Student: How can a small helical binder suit a surface where charged and polar side chains lie among patches of exposed hydrocarbon? The target is an isochorismatase hydrolase from Simiduia, possibly a single domain of it.

Target sequence: MAVNWIQAALVIIDVQKAIDADYWHKQGARNNPEAEQVIARLLEYWRSRHWPIVHVRHSSHSPESAYHARSPGFAFKLKVQTGVKELVVTKRENSGFVNTSLHAELKQLRCDKLVICGVTTNHSVDATVRHARALGYAVRLVTDGCAAFPLALPSGDMVSAQQVHDIFCANLACEYAELVTSDQLMA

Starting 68-residue minibinder: SIPVLIAGVQDQIAVLEEFLEDILERLALAAQGVDQGEGFEVEEEEDGEKAVEAQIAYLRERLAALQQ

Structure prediction before any mutation:
């Protein structure tokens, strides 16, 4: 299976300092605390092969958000610093494709296969994976390179970060993406 | 399409220019002794400034190539 994924684009979603802001931790810690280290290893792997890399950066419309362009949180986390010539696409909605050049950039690179990771599994990752599939991309979702936070249901019941992550991964696996681990990609 | 790529590069440059101005403002305030909050590191901000400047320079070269 890995043979058909040579030159797939690595797409890294929203791994900015903002993800550590209190807003995201309201209901508890995220799952996969090592997700950023997993992504750093994927970057090294991709860079050694000169395969395409796209960094997606979220720019919140809300001036109070840590993801706002004027916030220190807008910066990429140190473990996932961009290379100067690596693509950076700034999005203002959950999907990386909405009102961005992402689709045009990937077409210019002749990429039809995407390896997606980042934060959060149930927000921008979910939206971008579903959108990519709708545009005709084949998608692999790197489950150990994604993270989510706990959620409270309307009932008041808590869903753990791992359960949120697992449910959204399972839904995406139905018809939008193949689930993989970083070890499977790098084997 | 080329027009979509041009618009994307222009948008990214605009975003980075605003981000750079904020970095420079924080560095100037820190140099004046104004507390920038917990987690602020001057060397990290200076490294960020250099990275953003390099990215803008690259994107301006790319924009010129797309527009010819």
């Amino acid at each position: 299976m890995a043979v058909n994924w040579i030159q797939a684009a690595l797409v890294i979603i929203d791994v900015q300092k903002a993800i550590d802001a209190d807003y995201w931790h309201k209901q508890g810690a995220r799952n996969n605390p090592e997700a950023e280290q997993v992504i750093a290893r994927l970057l090294e792997y991709w860079r050694s092969r000169h395969w395409p890399i796209v960094h997606v950066r979220h720019s919140s419309h809300s001036p109070e958000s840590a993801y706002h362009a004027r916030s220190p949180g807008f910066a990429f986390k140190l473990k996932v610093q961009t290379g100067v010539k690596e693509l950076v696409v700034t999005k203002r909605e959950n999907s990386g494709f909405v009102n961005t050049s992402l689709h045009a950039e990937l077409k210019q690179l002749r990429c039809d296969k995407l390896v997606i990771c980042g934060v959060t599994t149930n927000h921008s990752v979910d939206a971008t994976v579903r959108h990519a599939r709708a545009l005709g991309y084949a998608v692999r979702l790197v489950t150990d390179g994604c993270a989510a936070f706990p959620l409270a249901l309307p009932s008041g019941d808590m869903v753990s970060a791992q359960q949120v992550h697992d449910i959204f991964c399972a839904n995406l696996a139905c018809e939008y993406a193949e689930l993989v681990t970083s070890d499977q990609l790098m084997a | 399409s080329i027009p979509v790529l041009i618009a994307g590069v222009q948008d990214q440059i605009a975003v980075l220019e605003e981000f750079l101005e904020d970095i420079l403002e924080r560095l100037a305030l820190a140099a004046q002794g104004v507390d920038q909050g917990e987690g602020f590191e001057v060397e990290e901000e200076e490294d960020g400034e250099k990275a953003v400047e390099a990215q803008i320079a690259y994107l301006r070269e790319r924009l010129a190539a797309l527009q010819q």

Tutor: It must cover nonpolar surface while giving polar groups partners to replace the water they lose. All structures and binding changes here are computed predictions, not measurements. Each variant is compared with the baseline, the best design so far.

Student: What about E to D at position 25 with Q to N at 55?

Tutor: The calculation strongly disfavors the pair. On binder helix 1, E25 only grazes target R70, and D25 has no lasting contact. On helix 2, Q55 hydrogen-bonds to target T82, which N55 merely brushes. Binder V15 also loses target T90. Shorter reach may be the problem, though neither replacement is isolated.

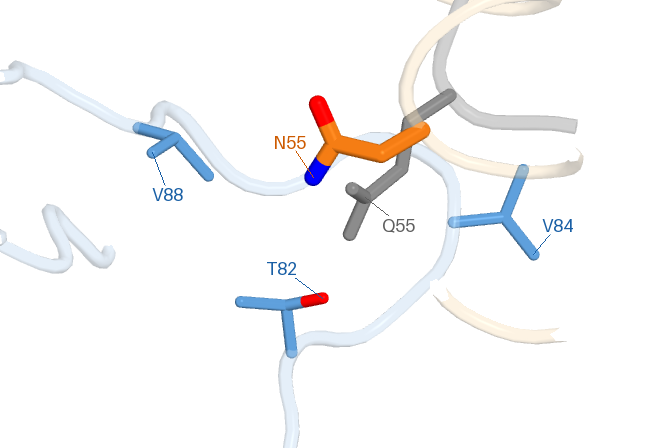
Q to N at position 55 near target T82, V84 and V88, with the old side chain gray, the new one orange and target residues blue. Dashes in these pictures mark polar contacts in a single prediction; only those that persist from model to model count as bonds in the text.

Student: And G to N at position 8, in helix 1?

Tutor: It is strongly disfavored. Glycine hardly meets target S101, whereas asparagine hydrogen-bonds to S101 and E105. However, binder V4, D11 and Q12 lose their respective contacts with target A104, R92 and T90. The added bulk probably shifts the helix.

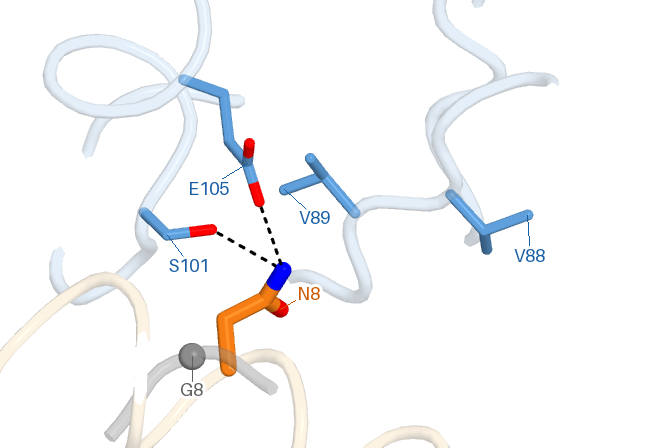
G to N at position 8, near target S101 and E105.

Student: What does L to N at position 16 do?

Tutor: The calculation favors it, and it becomes the baseline. Leucine on helix 1 skims target R57, while asparagine hydrogen-bonds to it, plausibly because an amide oxygen suits arginine's donors. Binder E18 gains a salt bridge to target R70, binder E44 meets target L78, and binder Q12 moves from target V88 to V89.

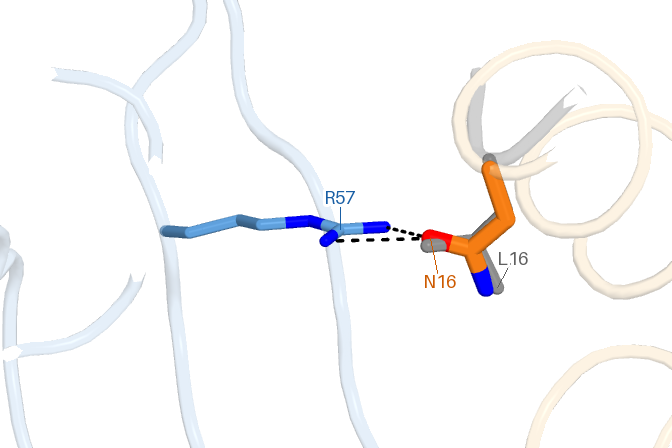
L to N at position 16, beside target R57.

Student: How about N to Y at position 16 with D to E at 22?

Tutor: Together they are heavily disfavored. Y16 rests against target R57 without the hydrogen bond, while E22 keeps the salt bridge to target R70. Helix 2 gains contacts through Q55 but loses others through E44, A54 and R62. The missing bond to R57 may matter, but the effects cannot be separated.

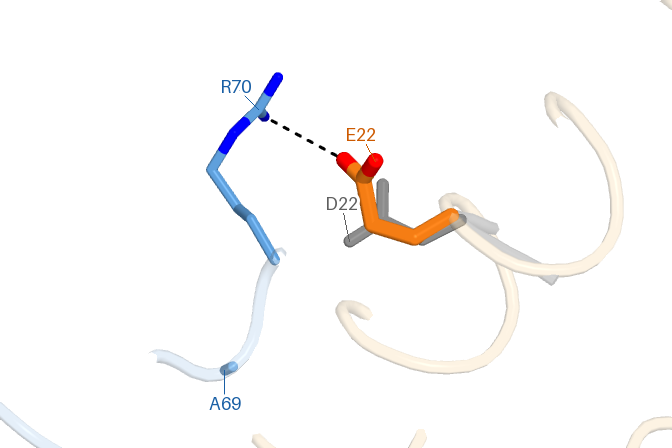
D to E at position 22, near target A69 and R70.

Student: And Q to W at position 55?

Tutor: This is strongly disfavored by the calculation. In this baseline, Q55 lightly touches the target stretch from T82 to V88. With tryptophan, the binder cannot be placed reliably. The large ring may not fit, but there are no dependable contacts to confirm that.

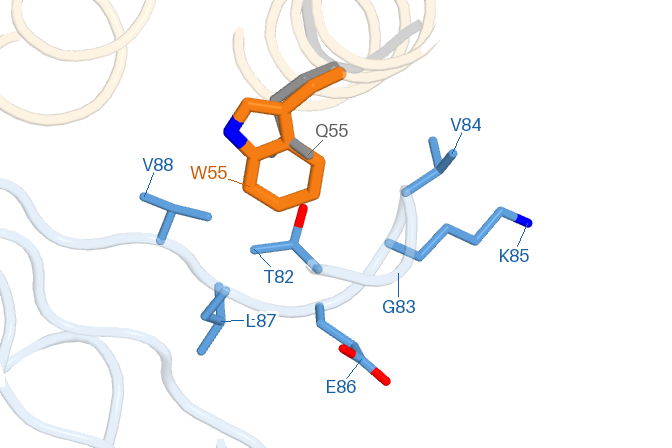
Q to W at position 55, laid onto the earlier design's pose beside target T82 through V88.

Student: What happens with G to S at position 8 and R to K at 62?

Tutor: The variant is strongly disfavored. G8 lies close to target S101, and R62 on helix 2 makes a salt bridge to target E105 and a hydrogen bond to Q108. The new arrangement is uncertain. Serine adds bulk and lysine lacks arginine's spread of donors, so either could contribute.

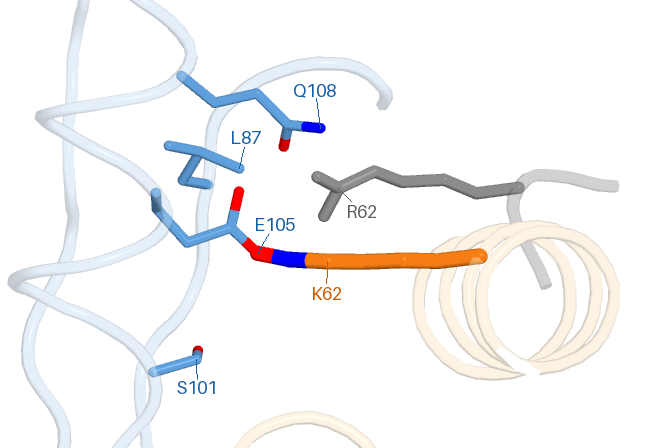
R to K at position 62, near target E105 and Q108.

Student: What of Q to Y at position 12 with A to W at 54?

Tutor: The calculation disfavors this by a wide margin. Q12 on helix 1 hydrogen-bonds to target R57 and T90. Tyrosine bonds to target S101 instead and lies against V89 and T90. On helix 2, W54 touches target V84 as alanine does. Changed partners or crowding could be responsible, but the contacts do not settle it.

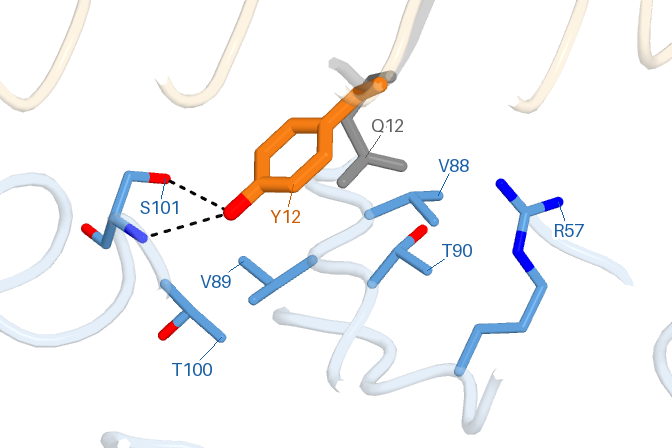
Q to Y at position 12, among target R57, V89, T90 and S101.

Student: And L to H at position 5 with Q to L at 12?

Tutor: That pair is heavily disfavored, with no trustworthy placement. In the baseline, L5 on helix 1 nestles against target A104, E105 and Q108. Histidine makes that spot more polar, while leucine at 12 cannot reproduce glutamine's hydrogen bonds to target R57 and T90. Both are plausible costs.

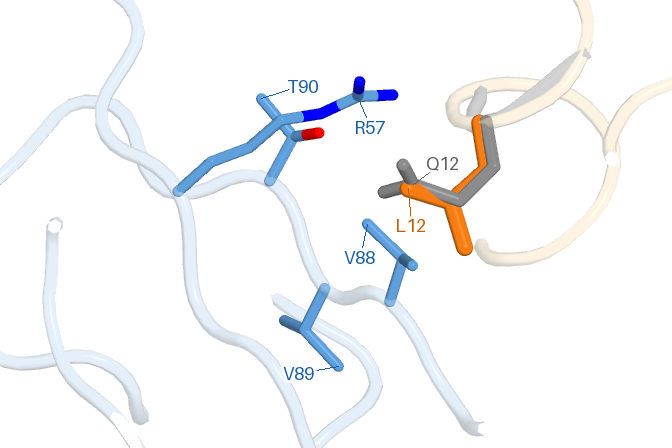
Q to L at position 12, laid onto the earlier design's pose near target R57, V89 and T90.

Student: How does N to E at position 16 fare?

Tutor: The calculation is essentially indifferent, so N16 stays. A salt bridge to target R57 replaces the hydrogen bond, while binder A54 loses target V84. Either oxygen-bearing side chain seems to suit the arginine, perhaps because the cost of dehydrating a charge offsets its attraction.

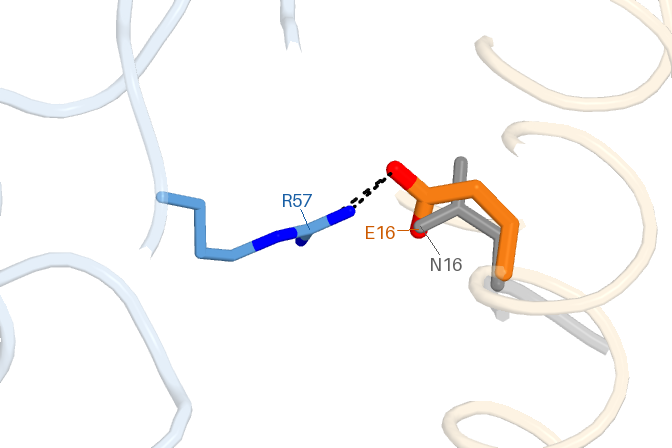
N to E at position 16, beside target R57.

Student: What about D to T at position 11 with F to W at 19?

Tutor: These helix 1 replacements are disfavored. T11 gives up the salt bridge to target R92. W19 keeps phenylalanine's contacts with target F74 and A75 and adds S71 and P72, but binder E18 and R62 lose their links to target R70 and Q108. The wider coverage apparently does not compensate.

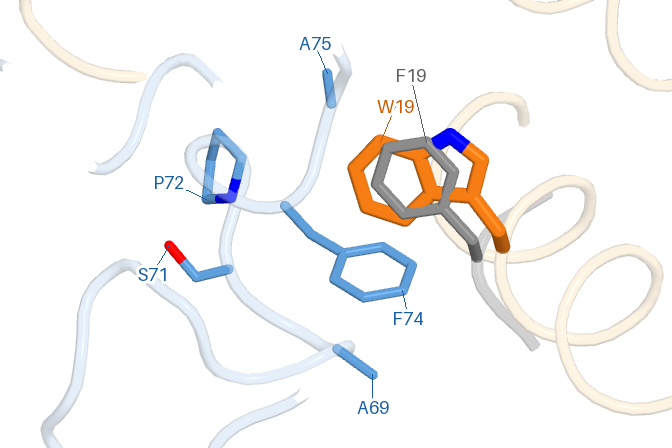
F to W at position 19, near target S71, P72, F74 and A75.

Student: And Q to L at position 55 with R to N at 62?

Tutor: The calculation strongly disfavors them and leaves the binder's position unresolved. Leucine removes a polar group beside the target's T82 loop, and asparagine lacks the charge and reach that arginine brings to target E105 and Q108. Helix 2 may lose its footing.

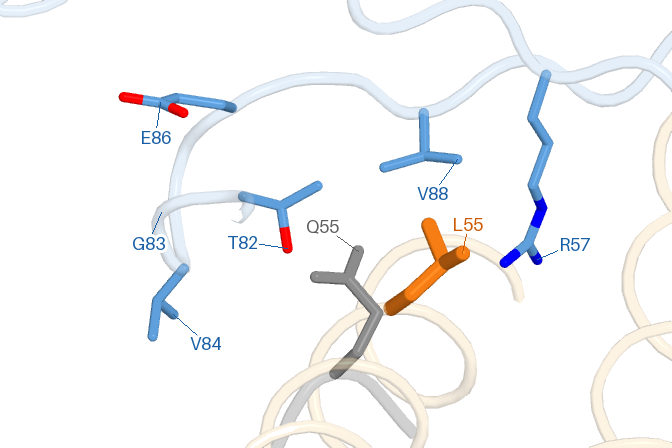
Q to L at position 55, near target T82, V84, E86 and V88.

Student: What does F to Q at position 19 give?

Tutor: It is favored, and joins N16 in the baseline. Phenylalanine lies against target F74 and A75, whereas glutamine keeps F74 and hydrogen-bonds to target R57. Binder A51 gains target Q81 and binder Q55 bonds to the backbone of target E86, although helix 2 loses packing against target L78 and V84. An amide seems to suit this border between aromatic and charged surface.

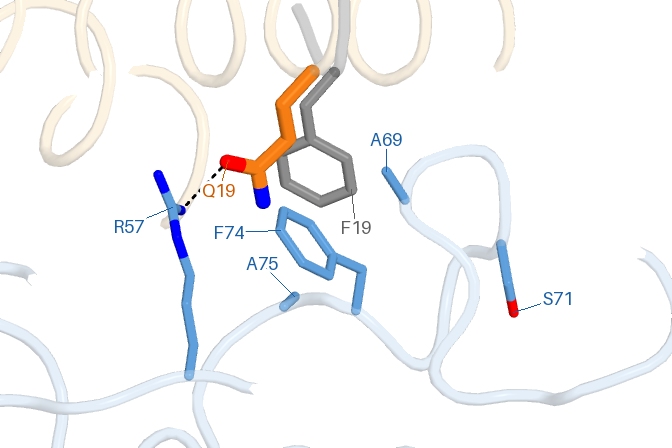
F to Q at position 19, near target R57, F74 and A75.

Student: And L to G at position 5?

Tutor: That is strongly disfavored, and no reliable complex emerges. Glycine has no side chain to cover target A104, E105 and Q108 as leucine does, and it also tends to loosen helices. Either effect could explain the result.

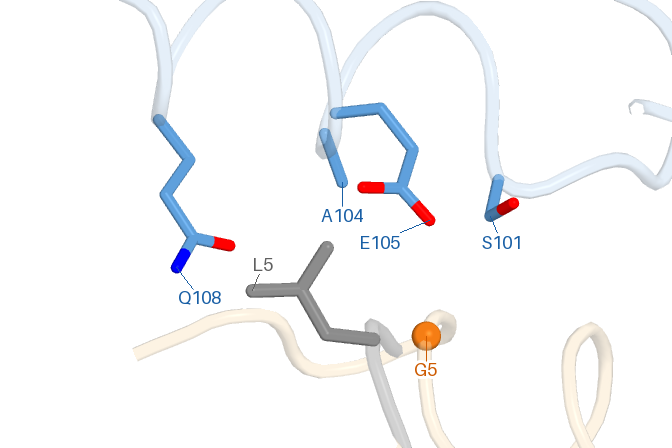
L to G at position 5, facing target A104, E105 and Q108.

Student: How about E to I at position 44?

Tutor: The calculation disfavors it. This helix 2 residue trades a salt bridge with target K17 for nonpolar contact with target L78. Binder L5 and A51 also lose target Q108 and Q81. The charge pair appears to be worth more than the new packing.

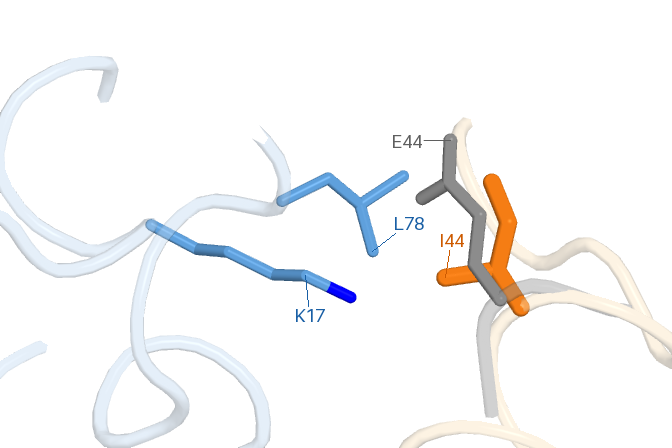
E to I at position 44, near target K17 and L78.

Student: What about L to Y at position 5?

Tutor: It is heavily disfavored. Leucine's fit against target A104, E105 and Q108 gives way to an uncertain arrangement. Since glycine is also disfavored, this patch probably calls for a medium-sized aliphatic side chain.

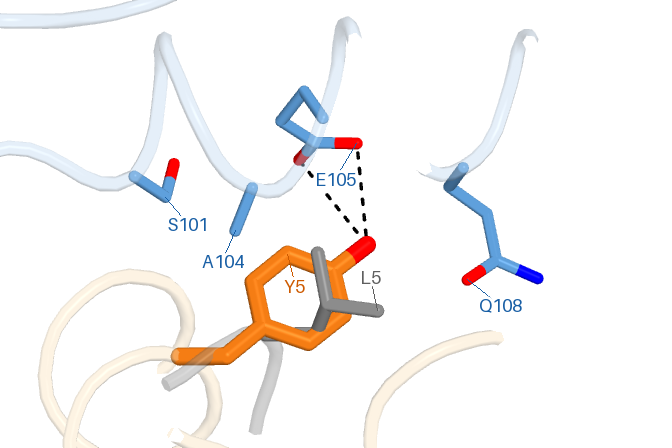
L to Y at position 5, facing target A104, E105 and Q108.

Student: And D to A at position 11?

Tutor: It is neither favored nor disfavored, so D11 remains. The salt bridge to target R92 disappears, and binder D47 gains a hydrogen bond to target Q81. The bridge seems dispensable, which cautions against blaming its loss for the earlier result with T11 and W19.

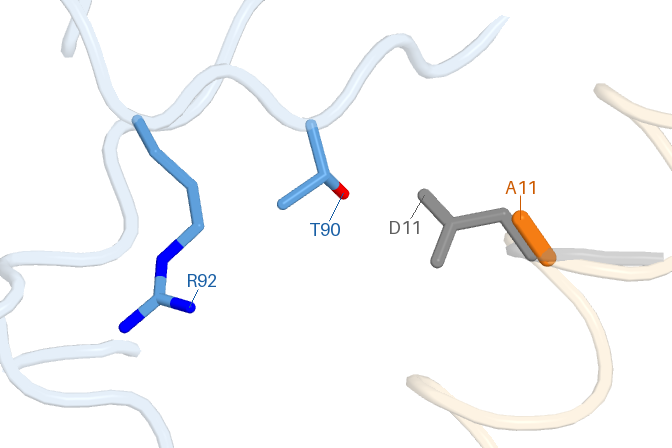
D to A at position 11, near target T90 and R92.

Student: What comes of D to A at position 22 with A to L at 51?

Tutor: The pair is favored by the calculation and carried forward. A22 rests against target R70 in place of a salt bridge, while L51 on helix 2 extends from target Q81 to V84. Binder V15 gains target T90, though binder E18 loses its bridge to target R70 and binder Q19 its bond to target R57. Better packing may outweigh those losses, but neither replacement can take sole credit.

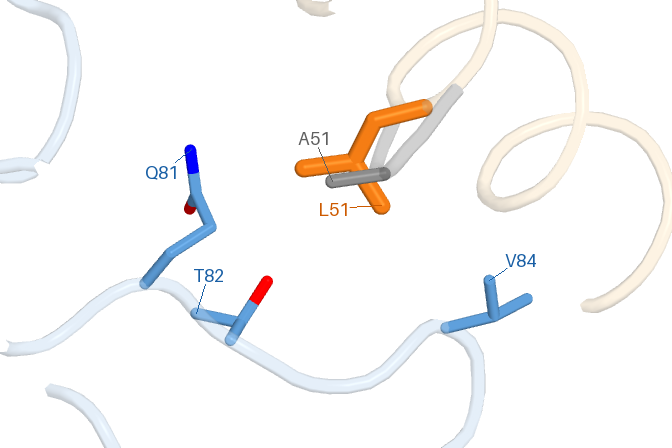
A to L at position 51, near target Q81, T82 and V84.

Student: Which design is best overall?

Tutor: The one carrying N16, Q19, A22 and L51, which is strongly favored over the start and has a confidently predicted interface.

Final sequence: SIPVLIAGVQDQIAVNEEQLEAILERLALAAQGVDQGEGFEVEEEEDGEKLVEAQIAYLRERLAALQQ

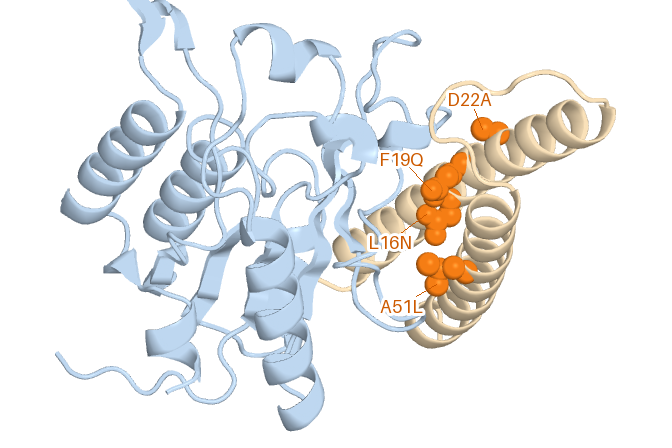
The final complex, with the target pale blue, the binder pale orange and side chains that differ from the start as orange spheres.

Student: So what does this target want from a binder?

Tutor: On binder helix 1, the predictions favor leucine at 5 against the target helix around A104, and glycine at 8 beside target S101. They favor asparagine or glutamate at 16 facing target R57, and glutamine at 19 beside target F74. Binder Q12 and V15 cover target V88 and T90, while binder A22 touches target R70, whose charge is met by binder E21 and E25.

On helix 2, they favor glutamate at 44 for target K17. The preferred design also has leucine at 51 against target Q81 and V84, glutamine at 55 bonding to target T82, and arginine at 62 for target E105 and Q108. The evidence for binder positions 12, 22, 51 and 62 comes only from paired replacements.

The predictions argue against glycine or tyrosine at 5, added bulk at 8, tryptophan at 55 and trading the charge at 44 for hydrocarbon. They seem to reward a new contact only when the rest of the interface can accommodate it.